The target is a DUF7344 domain-containing protein from Halobacteria: MTGHSTRDLTDQRERATLDELFEVLSKPPRRRILTALAETNPRRETEFVPRDFTRDGRREDVLVGLYHTHLPKLDDAGFIEWDPNSRTITRGPRFAEIAPIVELLTAHRDDLPTGWP

The starting design is a 74-residue minibinder: SSLSEELRKRLESALEKISAEIAKFSGKNAEMAEEFIKLIKSRAKRVEASGNEEEVEKFIKLLERIYEQLKRAQ

Modelled complex:
Amino acid sequence: MTGHSTRDLTDQRERATLDELFEVLSKPPRRRILTALAETNPRRETEFVPRDFTRDGRREDVLVGLYHTHLPKLDDAGFIEWDPNSRTITRGPRFAEIAPIVELLTAHRDDLPTGWP
Amino acid sequence: SSLSEELRKRLESALEKISAEIAKFSGKNAEMAEEFIKLIKSRAKRVEASGNEEEVEKFIKLLERIYEQLKRAQ
């Protein structure tokens, strides 16, 4: 029914849950991607790929995490749009839901939880 | 020098609102939620201590935007 409740019930739109927001922000690689997008949109994948090869498998572990965990998780949640064909990362349709929290993290990085960005 | 009492009360109100919203949603990510509250409170102390009313007002507005996002979160 198109009934007009005197209360503002239209606020029940799909929104990120608090658990989803904190889970997304719990890992430094995802915070790094989100903070970069808050500064400049769009971004290229290569900005998040380590360039230092003097180490052994650390680079490989970062690449696996980036392509198999972090980018897919952010894309599936709608906080980014990841286009692997163009290798472009853009703000997703739900980016606005997390942007103010990301701005807080950007401006005061020294106060981040253990495992800083 | 000191901030206006109005700004200090607005800052305290924003912090209280955010803390209350996070308390409603604490659950499987309670550890992160606790760290987030600590982060916000620590930042508030630094911004307030700066005595810069423009920076305090900017921070209050950011907190208000965060509150609106948290309020809409389940």
């Amino acid at each position: 029914m198109t009934g007009h409740s005197t209360r503002d019930l239209t606020d029940q739109r799909e929104r990120a849950t608090l658990d989803e927001l904190f889970e997304v922000l719990s890992k430094p690689p995802r915070r790094r991607i989100l903070t970069a997008l808050a500064e400049t949109n769009p971004r290229r994948e290569t900005e998040f790929v380590p360039r230092d090869f003097t180490r052994d498998g650390r680079r490989e572990d970062v690449l696996v995490g980036l392509y198999h965990t972090h980018l897919p998780k952010l894309d599936d949640a709608g906080f980014i749009e990841w286009d692997p064909n163009s290798r472009t990362i853009t703000r997703g349709p739900r980016f606005a839901e997390i942007a103010p929290i990301v701005e807080l993290l950007t401006a005061h990085r020294d106060d981040l939880p253990t495992g800083w960005p | 020098s000191s901030l206006s009492e109005e700004l200090r009360k607005r800052l305290e109100s924003a912090l209280e609102k955010i803390s209350a919203e996070i308390a409603k949603f604490s659950g499987k990510n309670a550890e992160m939620a606790e760290e987030f509250i600590k982060l916000i409170k620590s930042r508030a102390k630094r911004v307030e201590a700066s005595g810069n009313e423009e920076e305090v007002e900017k921070f209050i507005k950011l907190l208000e935007r965060i509150y609106e996002q948290l309020k809409r979160a389940q």

The site has two main parts, each mixing hydrophobic and acidic side chains. The target's Leu18, Asp19 and Phe22 meet the loop after the binder's first helix and the beginning of its second. The target's stretch from Glu97 to Asp111, including Ile101 and Leu104, faces the binder's second and third helices.

All structures and binding effects here come from computation, not experiment. Each variant is built from the best design so far, called the parent, and compared with it.

## Variant 1: positions 53 and 70

The binder's substitutions are glutamate 53 to aspartate and leucine 70 to methionine. Glu53 has no lasting target contact, and Leu70 only grazes the target's Leu18 and Ile101. Is this variant worth pursuing for binding?

Result: Yes, it is predicted to bind better and becomes the parent. Met70 settles against the target's Leu18, while Asp53 stays clear of the interface. Methionine's longer, flexible chain may reach the hydrophobic surface more easily, though neither substitution is tested alone.

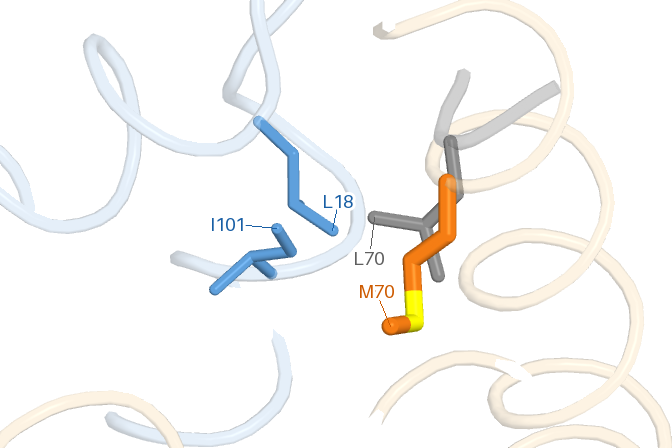
Leucine 70 to methionine, with the old side chain gray, the new one orange and the target's Leu18 and Ile101 blue. The close-ups each come from a single predicted structure, whose polar contacts are dashed; only those that persist from model to model count as bonds in the text.

## Variant 2: positions 29, 33 and 65

Here asparagine 29 goes to lysine, alanine 33 to glycine and arginine 65 to lysine. Asn29 hydrogen-bonds to the target's Asp19, Ala33 rests on its Phe22, and Arg65 forms a salt bridge with its Glu103. Is this variant worse at binding than the parent?

Result: Yes, far worse in the prediction, with no reliable binding pose. Lysine may not reproduce Asn29's short-range hydrogen bonds, and glycine can weaken a helix, but the causes cannot be separated.

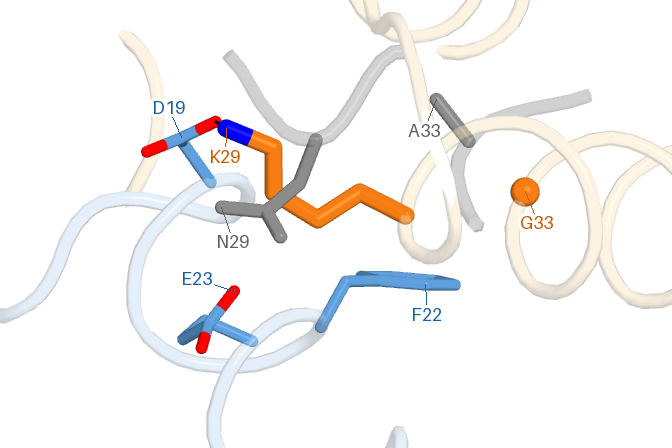
Asparagine 29 to lysine and alanine 33 to glycine, with the target's Asp19, Phe22 and Glu23.

## Variant 3: positions 25 and 33

This variant changes phenylalanine 25 to asparagine and alanine 33 to valine. Phe25 covers the target's Leu18, Asp19 and Phe22, and Ala33 also touches that phenylalanine. Would these substitutions improve the binder?

Result: Probably not; predicted binding is much worse. Asn25 reaches only the target's Leu18, while Val33 keeps the Phe22 contact. Lost ring packing may contribute, as may valine's branched shape, which suits a helix poorly.

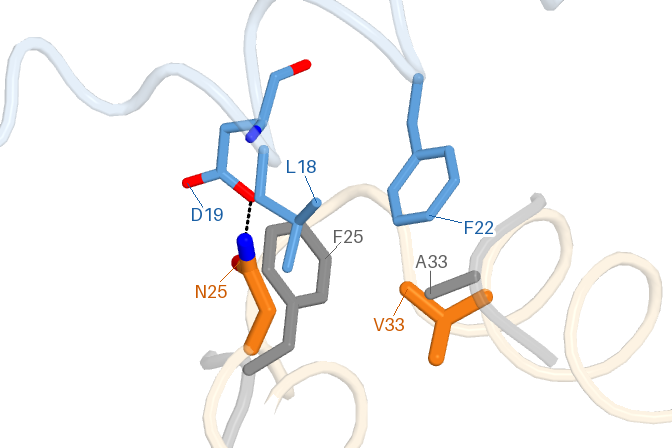
Phenylalanine 25 to asparagine and alanine 33 to valine beside the target's Leu18, Asp19 and Phe22, with the parent laid onto the new pose.

## Variant 4: position 59

The only substitution is phenylalanine 59 to tryptophan, in the binder's third helix. Phe59 lies against the target's Leu104. Is this variant worse than the parent at binding the target?

Result: Yes, it is predicted to be far worse and finds no convincing pose. Both side chains are aromatic, so the likely problem is that tryptophan's double ring is too large here.

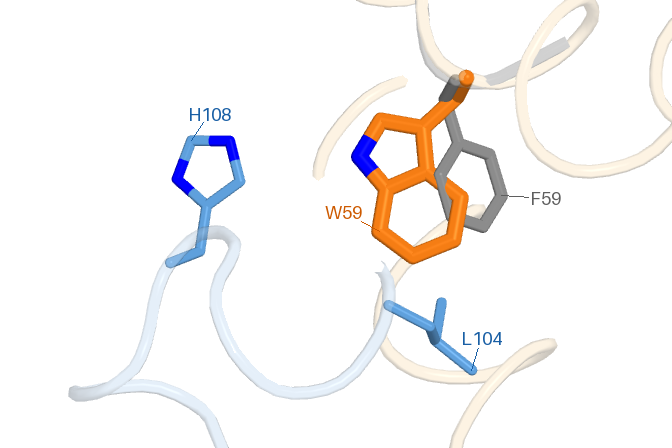
Phenylalanine 59 to tryptophan near the target's Leu104 and His108, with the variant laid onto the parent's pose.

## Variant 5: positions 33 and 62

Next come alanine 33 to isoleucine and leucine 62 to phenylalanine. Ala33 touches the target's Phe22, and Leu62 sits against its Pro100, Glu103 and Leu104. True or false: these substitutions change binding very little.

Result: False; predicted binding deteriorates sharply, and the pose is uncertain. Both substitutions add bulk where the proteins already touch, so either could cause crowding.

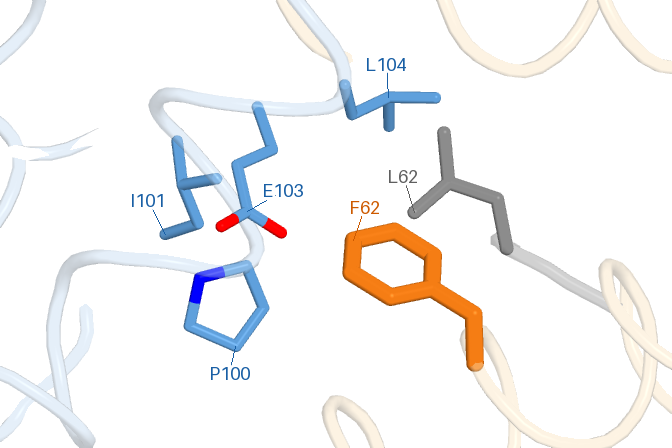
Leucine 62 to phenylalanine, with the target's Pro100, Glu103 and Leu104.

## Variant 6: positions 46, 65 and 72

The substitutions are arginine 46 to lysine, arginine 65 to glutamate and arginine 72 to lysine. Arg46 and Arg65 form salt bridges with the target's Asp111 and Glu103, respectively, while Arg72 lies near its like-charged Arg15. Is this variant worth pursuing for binding?

Result: No, it is predicted to bind far worse, without a dependable pose. The lysines keep their positions positive, but Glu65 would put a negative charge by the target's Glu103. That repulsion is a plausible, unproven cause.

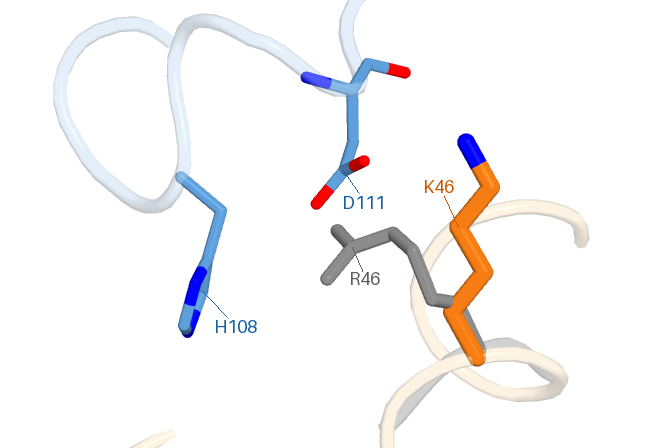
Arginine 46 to lysine near the target's His108 and Asp111, with the variant laid onto the parent's pose.

## Variant 7: positions 43, 65 and 74

This variant combines arginine 43 to serine, arginine 65 to tryptophan and glutamine 74 to methionine. Arg43 leans on the target's His108, Arg65 pairs with its Glu103, and Gln74 just brushes its Leu18. Does the variant bind worse than the parent?

Result: Yes, much worse by prediction, and no trustworthy pose emerges. Serine has little reach and tryptophan cannot form a salt bridge, so either arginine may be missed.

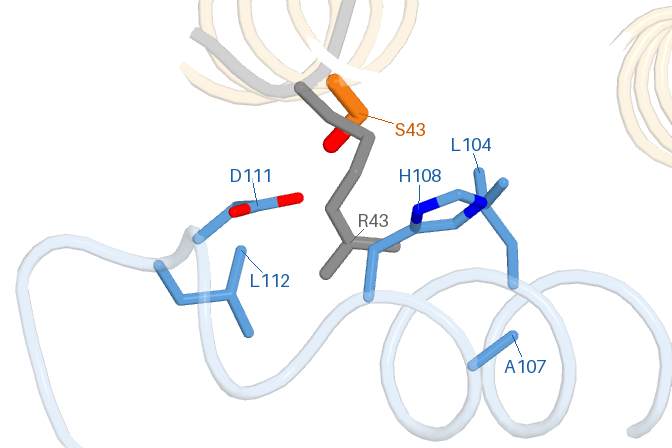
Arginine 43 to serine, with the target's Leu104, His108 and Asp111.

## Variant 8: position 73

Near the binder's end, alanine 73 goes to serine. Ala73 nestles against the target's Thr17 and Leu18. Would this make the binder better?

Result: Probably not; predicted binding is worse. Ser73 keeps the target's Thr17 but loses Leu18, suggesting that a polar hydroxyl suits this hydrophobic contact less well than a plain methyl group.

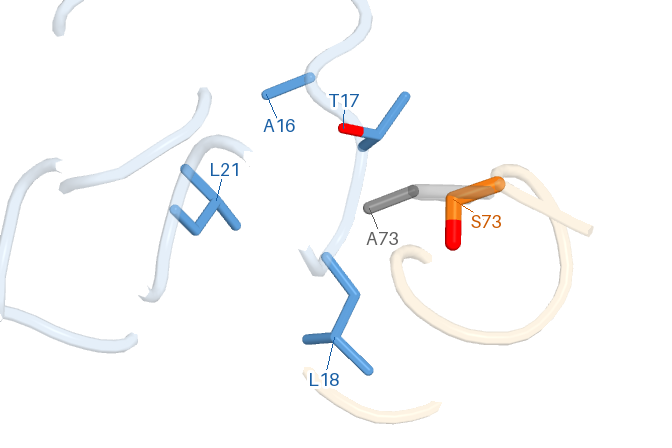
Alanine 73 to serine, with the target's Thr17 and Leu18.

## Variant 9: position 25

In the binder's loop, phenylalanine 25 goes to tyrosine. The parent's ring touches the target's Leu18, Asp19 and Phe22. Is this variant worse at binding the target?

Result: No, it is predicted to be about equivalent, and the parent stays. Tyr25 preserves the packing and adds a hydrogen bond to the target's Asp19. That bond may merely replace bonds to water, bringing little net gain.

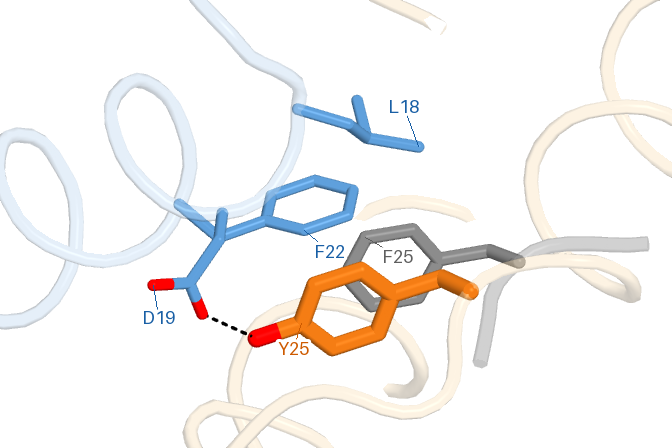
Phenylalanine 25 to tyrosine, with the target's Leu18, Asp19 and Phe22.

## Variant 10: positions 25, 39 and 66

Phenylalanine 25 to tyrosine now comes with leucine 39 to valine and isoleucine 66 to alanine. Phe25 touches the target's Leu18, Asp19 and Phe22; Leu39 its Leu104, Leu112, Pro113 and Trp116; and Ile66 its Pro100, Ile101 and Leu104. True or false: binding changes very little.

Result: False; predicted binding improves, and this becomes the parent. Tyr25 again bonds to the target's Asp19, Val39 keeps only Pro113 and Trp116, and Ala66 retains its partners. The binder's Phe36 and Leu63 gain contacts with the target's Leu105 and Leu104, respectively. Since tyrosine alone makes little difference, one or both smaller side chains probably contribute, perhaps by letting the helices sit closer.

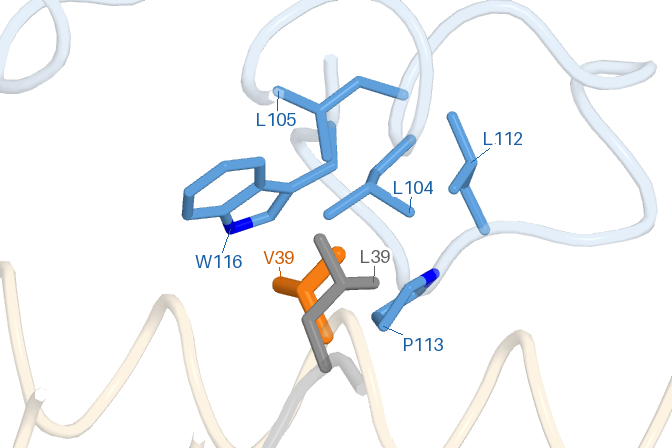
Leucine 39 to valine, with the target's Leu104, Leu112, Pro113 and Trp116.

## Variant 11: positions 25, 32 and 43

The substitutions are tyrosine 25 to histidine, methionine 32 to phenylalanine and arginine 43 to phenylalanine. Tyr25 packs and hydrogen-bonds around the target's Asp19, Met32 touches its Phe22, Leu25, Ser26 and Trp116, and Arg43 bonds to its Leu104 backbone. Is this variant worth pursuing?

Result: Not for binding, which is predicted to be about unchanged, so the parent stays. His25 touches only the target's Leu18, and Phe32 adds a contact with its Arg31. Phe43 trades the hydrogen bond for packing on the target's Leu105, His108, Asp111 and Leu112. Gains and losses may cancel.

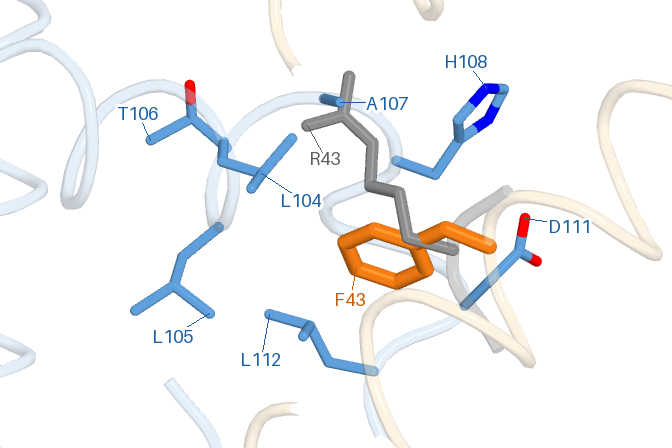
Arginine 43 to phenylalanine, with the target's Leu104, Leu105, His108, Asp111 and Leu112.

## Variant 12: position 62

The single substitution is leucine 62 to tyrosine. Leu62 rests against the target's Glu103 and Leu104. Is this variant worse at binding than the parent?

Result: Yes, far worse in the prediction, with no credible pose. Together with the phenylalanine in variant 5, this suggests that a rigid ring fits poorly against this target helix.

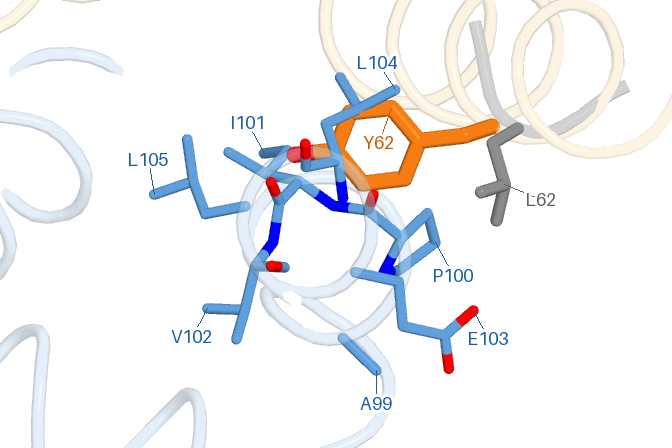
Leucine 62 to tyrosine near the target's Glu103 and Leu104, with the variant laid onto the parent's pose.

## Variant 13: position 9

In the binder's first helix, lysine 9 goes to arginine. Lys9 makes no persistent contact with the target. Would this substitution improve the binder?

Result: Probably not; predicted binding looks unchanged, and the parent is kept. Arg9 has the same charge and also stays off the interface, which likely explains the lack of effect.

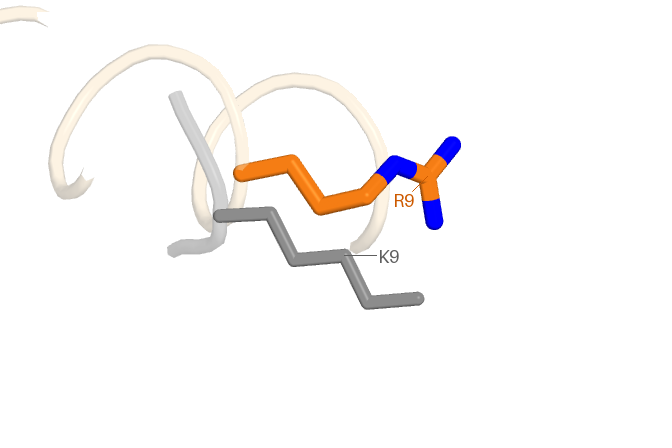
Lysine 9 to arginine, with no target residue close enough to be drawn.

## Variant 14: position 32

This variant carries methionine 32 to phenylalanine alone. Met32 lies among the target's Phe22, Leu25, Ser26 and Trp116. Is the variant worse at binding the target?

Result: No, it is predicted to be better and becomes the parent. Phe32 keeps the same partners, and its flat ring may fit this partly aromatic patch more snugly. Nearby, the binder's Lys28 and Glu35 gain hydrogen bonds to the target's Asp19 and Trp116, respectively, though some packing is lost elsewhere. The other substitutions in variant 11 may have masked this benefit.

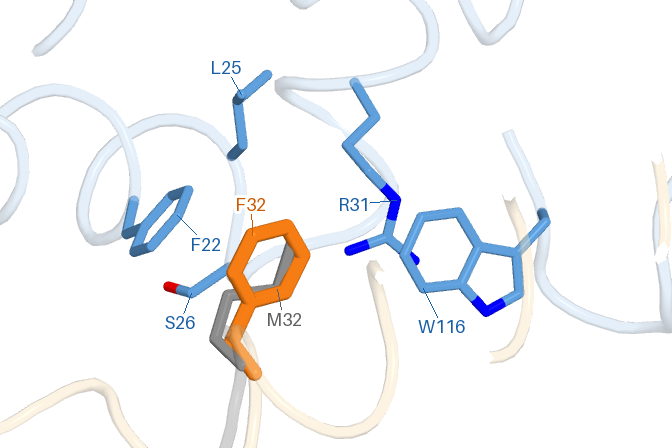
Methionine 32 to phenylalanine, with the target's Phe22, Leu25, Ser26 and Trp116.

## Variant 15: position 62

Leucine 62 to tyrosine is now made in the new parent, where Leu62 touches only the target's Glu103. True or false: this changes binding very little.

Result: False; predicted binding falls steeply, again without a reliable pose. Even a residue with few contacts may have little room to grow.

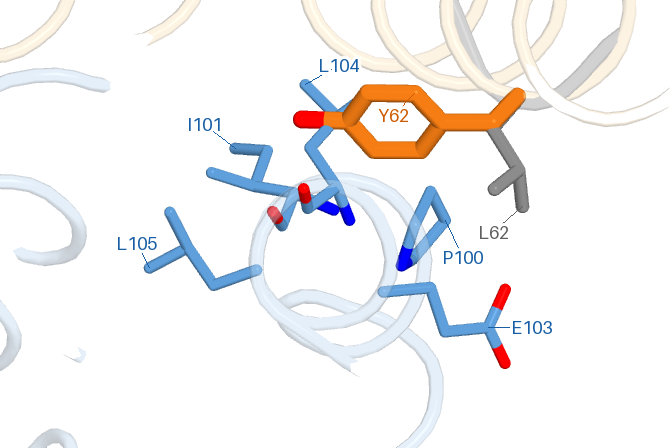
Leucine 62 to tyrosine near the target's Pro100, Glu103 and Leu104, with the variant laid onto the parent's pose.

## Variant 16: positions 18, 29 and 66

Here isoleucine 18 goes to arginine, asparagine 29 to histidine and alanine 66 to glycine. The binder's Ile18 skims the target's Leu104, Asn29 hydrogen-bonds to the target's Asp19 and Glu23, and Ala66 meets the target's Ile101 and Leu104. Is this variant worth pursuing for binding?

Result: No, it is predicted to bind much worse, and its pose is unresolved. Any of the three could be responsible: Arg18 brings charge near a hydrophobic contact, His29 may disrupt the hydrogen bonds, and Gly66 removes a packing methyl group.

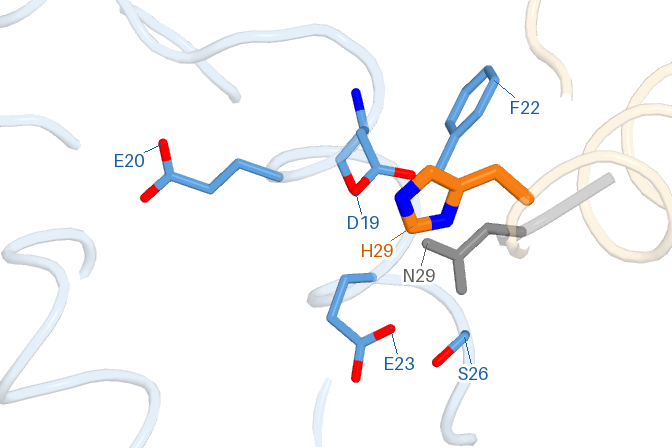
Asparagine 29 to histidine near the target's Asp19, Phe22 and Glu23, with the variant laid onto the parent's pose.

## Variant 17: positions 23, 40 and 55

The binder's substitutions are alanine 23 to glycine, isoleucine 40 to valine and glutamate 55 to lysine. Ala23 has no stable target contact, Ile40 touches the target's Leu104, and Glu55 hydrogen-bonds to its His108. Is this variant worse at binding than the parent?

Result: No, the two are predicted to be comparable, and the parent stays. Gly23 remains off the interface, Val40 still reaches the target's Leu104, and Lys55 packs against its His108 instead of bonding. Keeping the hydrophobic contact may be why so little changes.

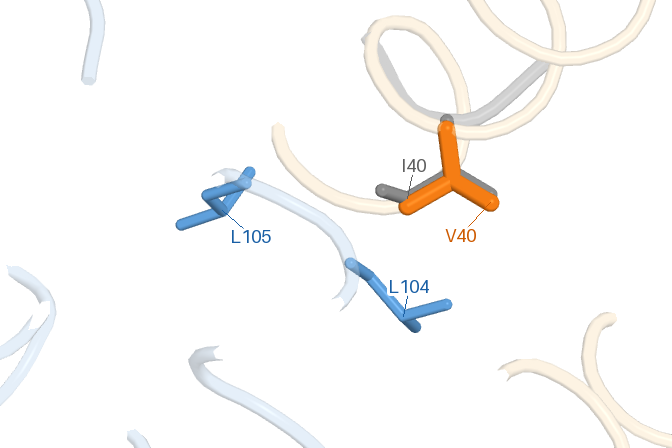
Isoleucine 40 to valine, with the target's Leu104 and Leu105.

## What this target wants from a binder

The best design is variant 14, which carries Tyr25, Phe32, Val39, Asp53, Ala66 and Met70. It is predicted to bind far better than the start, with a confidently modelled interface.

Its sequence is: SSLSEELRKRLESALEKISAEIAKYSGKNAEFAEEFIKVIKSRAKRVEASGNDEEVEKFIKLLERAYEQMKRAQ

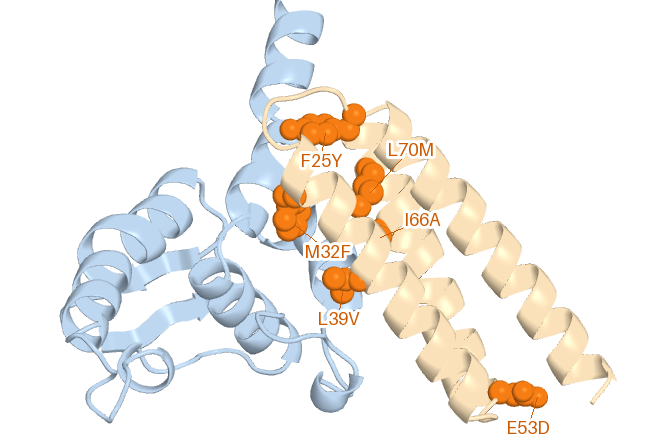
The whole final complex, with the target pale blue, the binder pale orange and the side chains that differ from the start as orange spheres.

Around the target's Leu18 and Phe22, the predictions favor hydrophobic cover from the binder: phenylalanine at 32, phenylalanine or tyrosine at 25, and alanine rather than serine at 73. Met70 belongs to an improved combination. The binder's Asn29, which bonds to the target's Asp19 and Glu23, and its Ala33 are best kept, although they are only ever replaced alongside other residues.

Around the target's Ile101 and Leu104, the predictions favor restraint in size. The binder's Phe36, Ile40, Phe59, Leu62 and Leu63 supply the packing on this side, and the smaller Val39 and Ala66 do well together. The binder's Arg43 bonds to the target's backbone here, though a variant with phenylalanine there holds its ground. Every variant replacing the binder's Arg65 fares badly, but none isolates it, and its salt bridge is absent from the final model.

The clearest things to avoid, by these predictions, are tryptophan at binder position 59 and tyrosine at 62, each of which alone is enough to undo the modelled interface.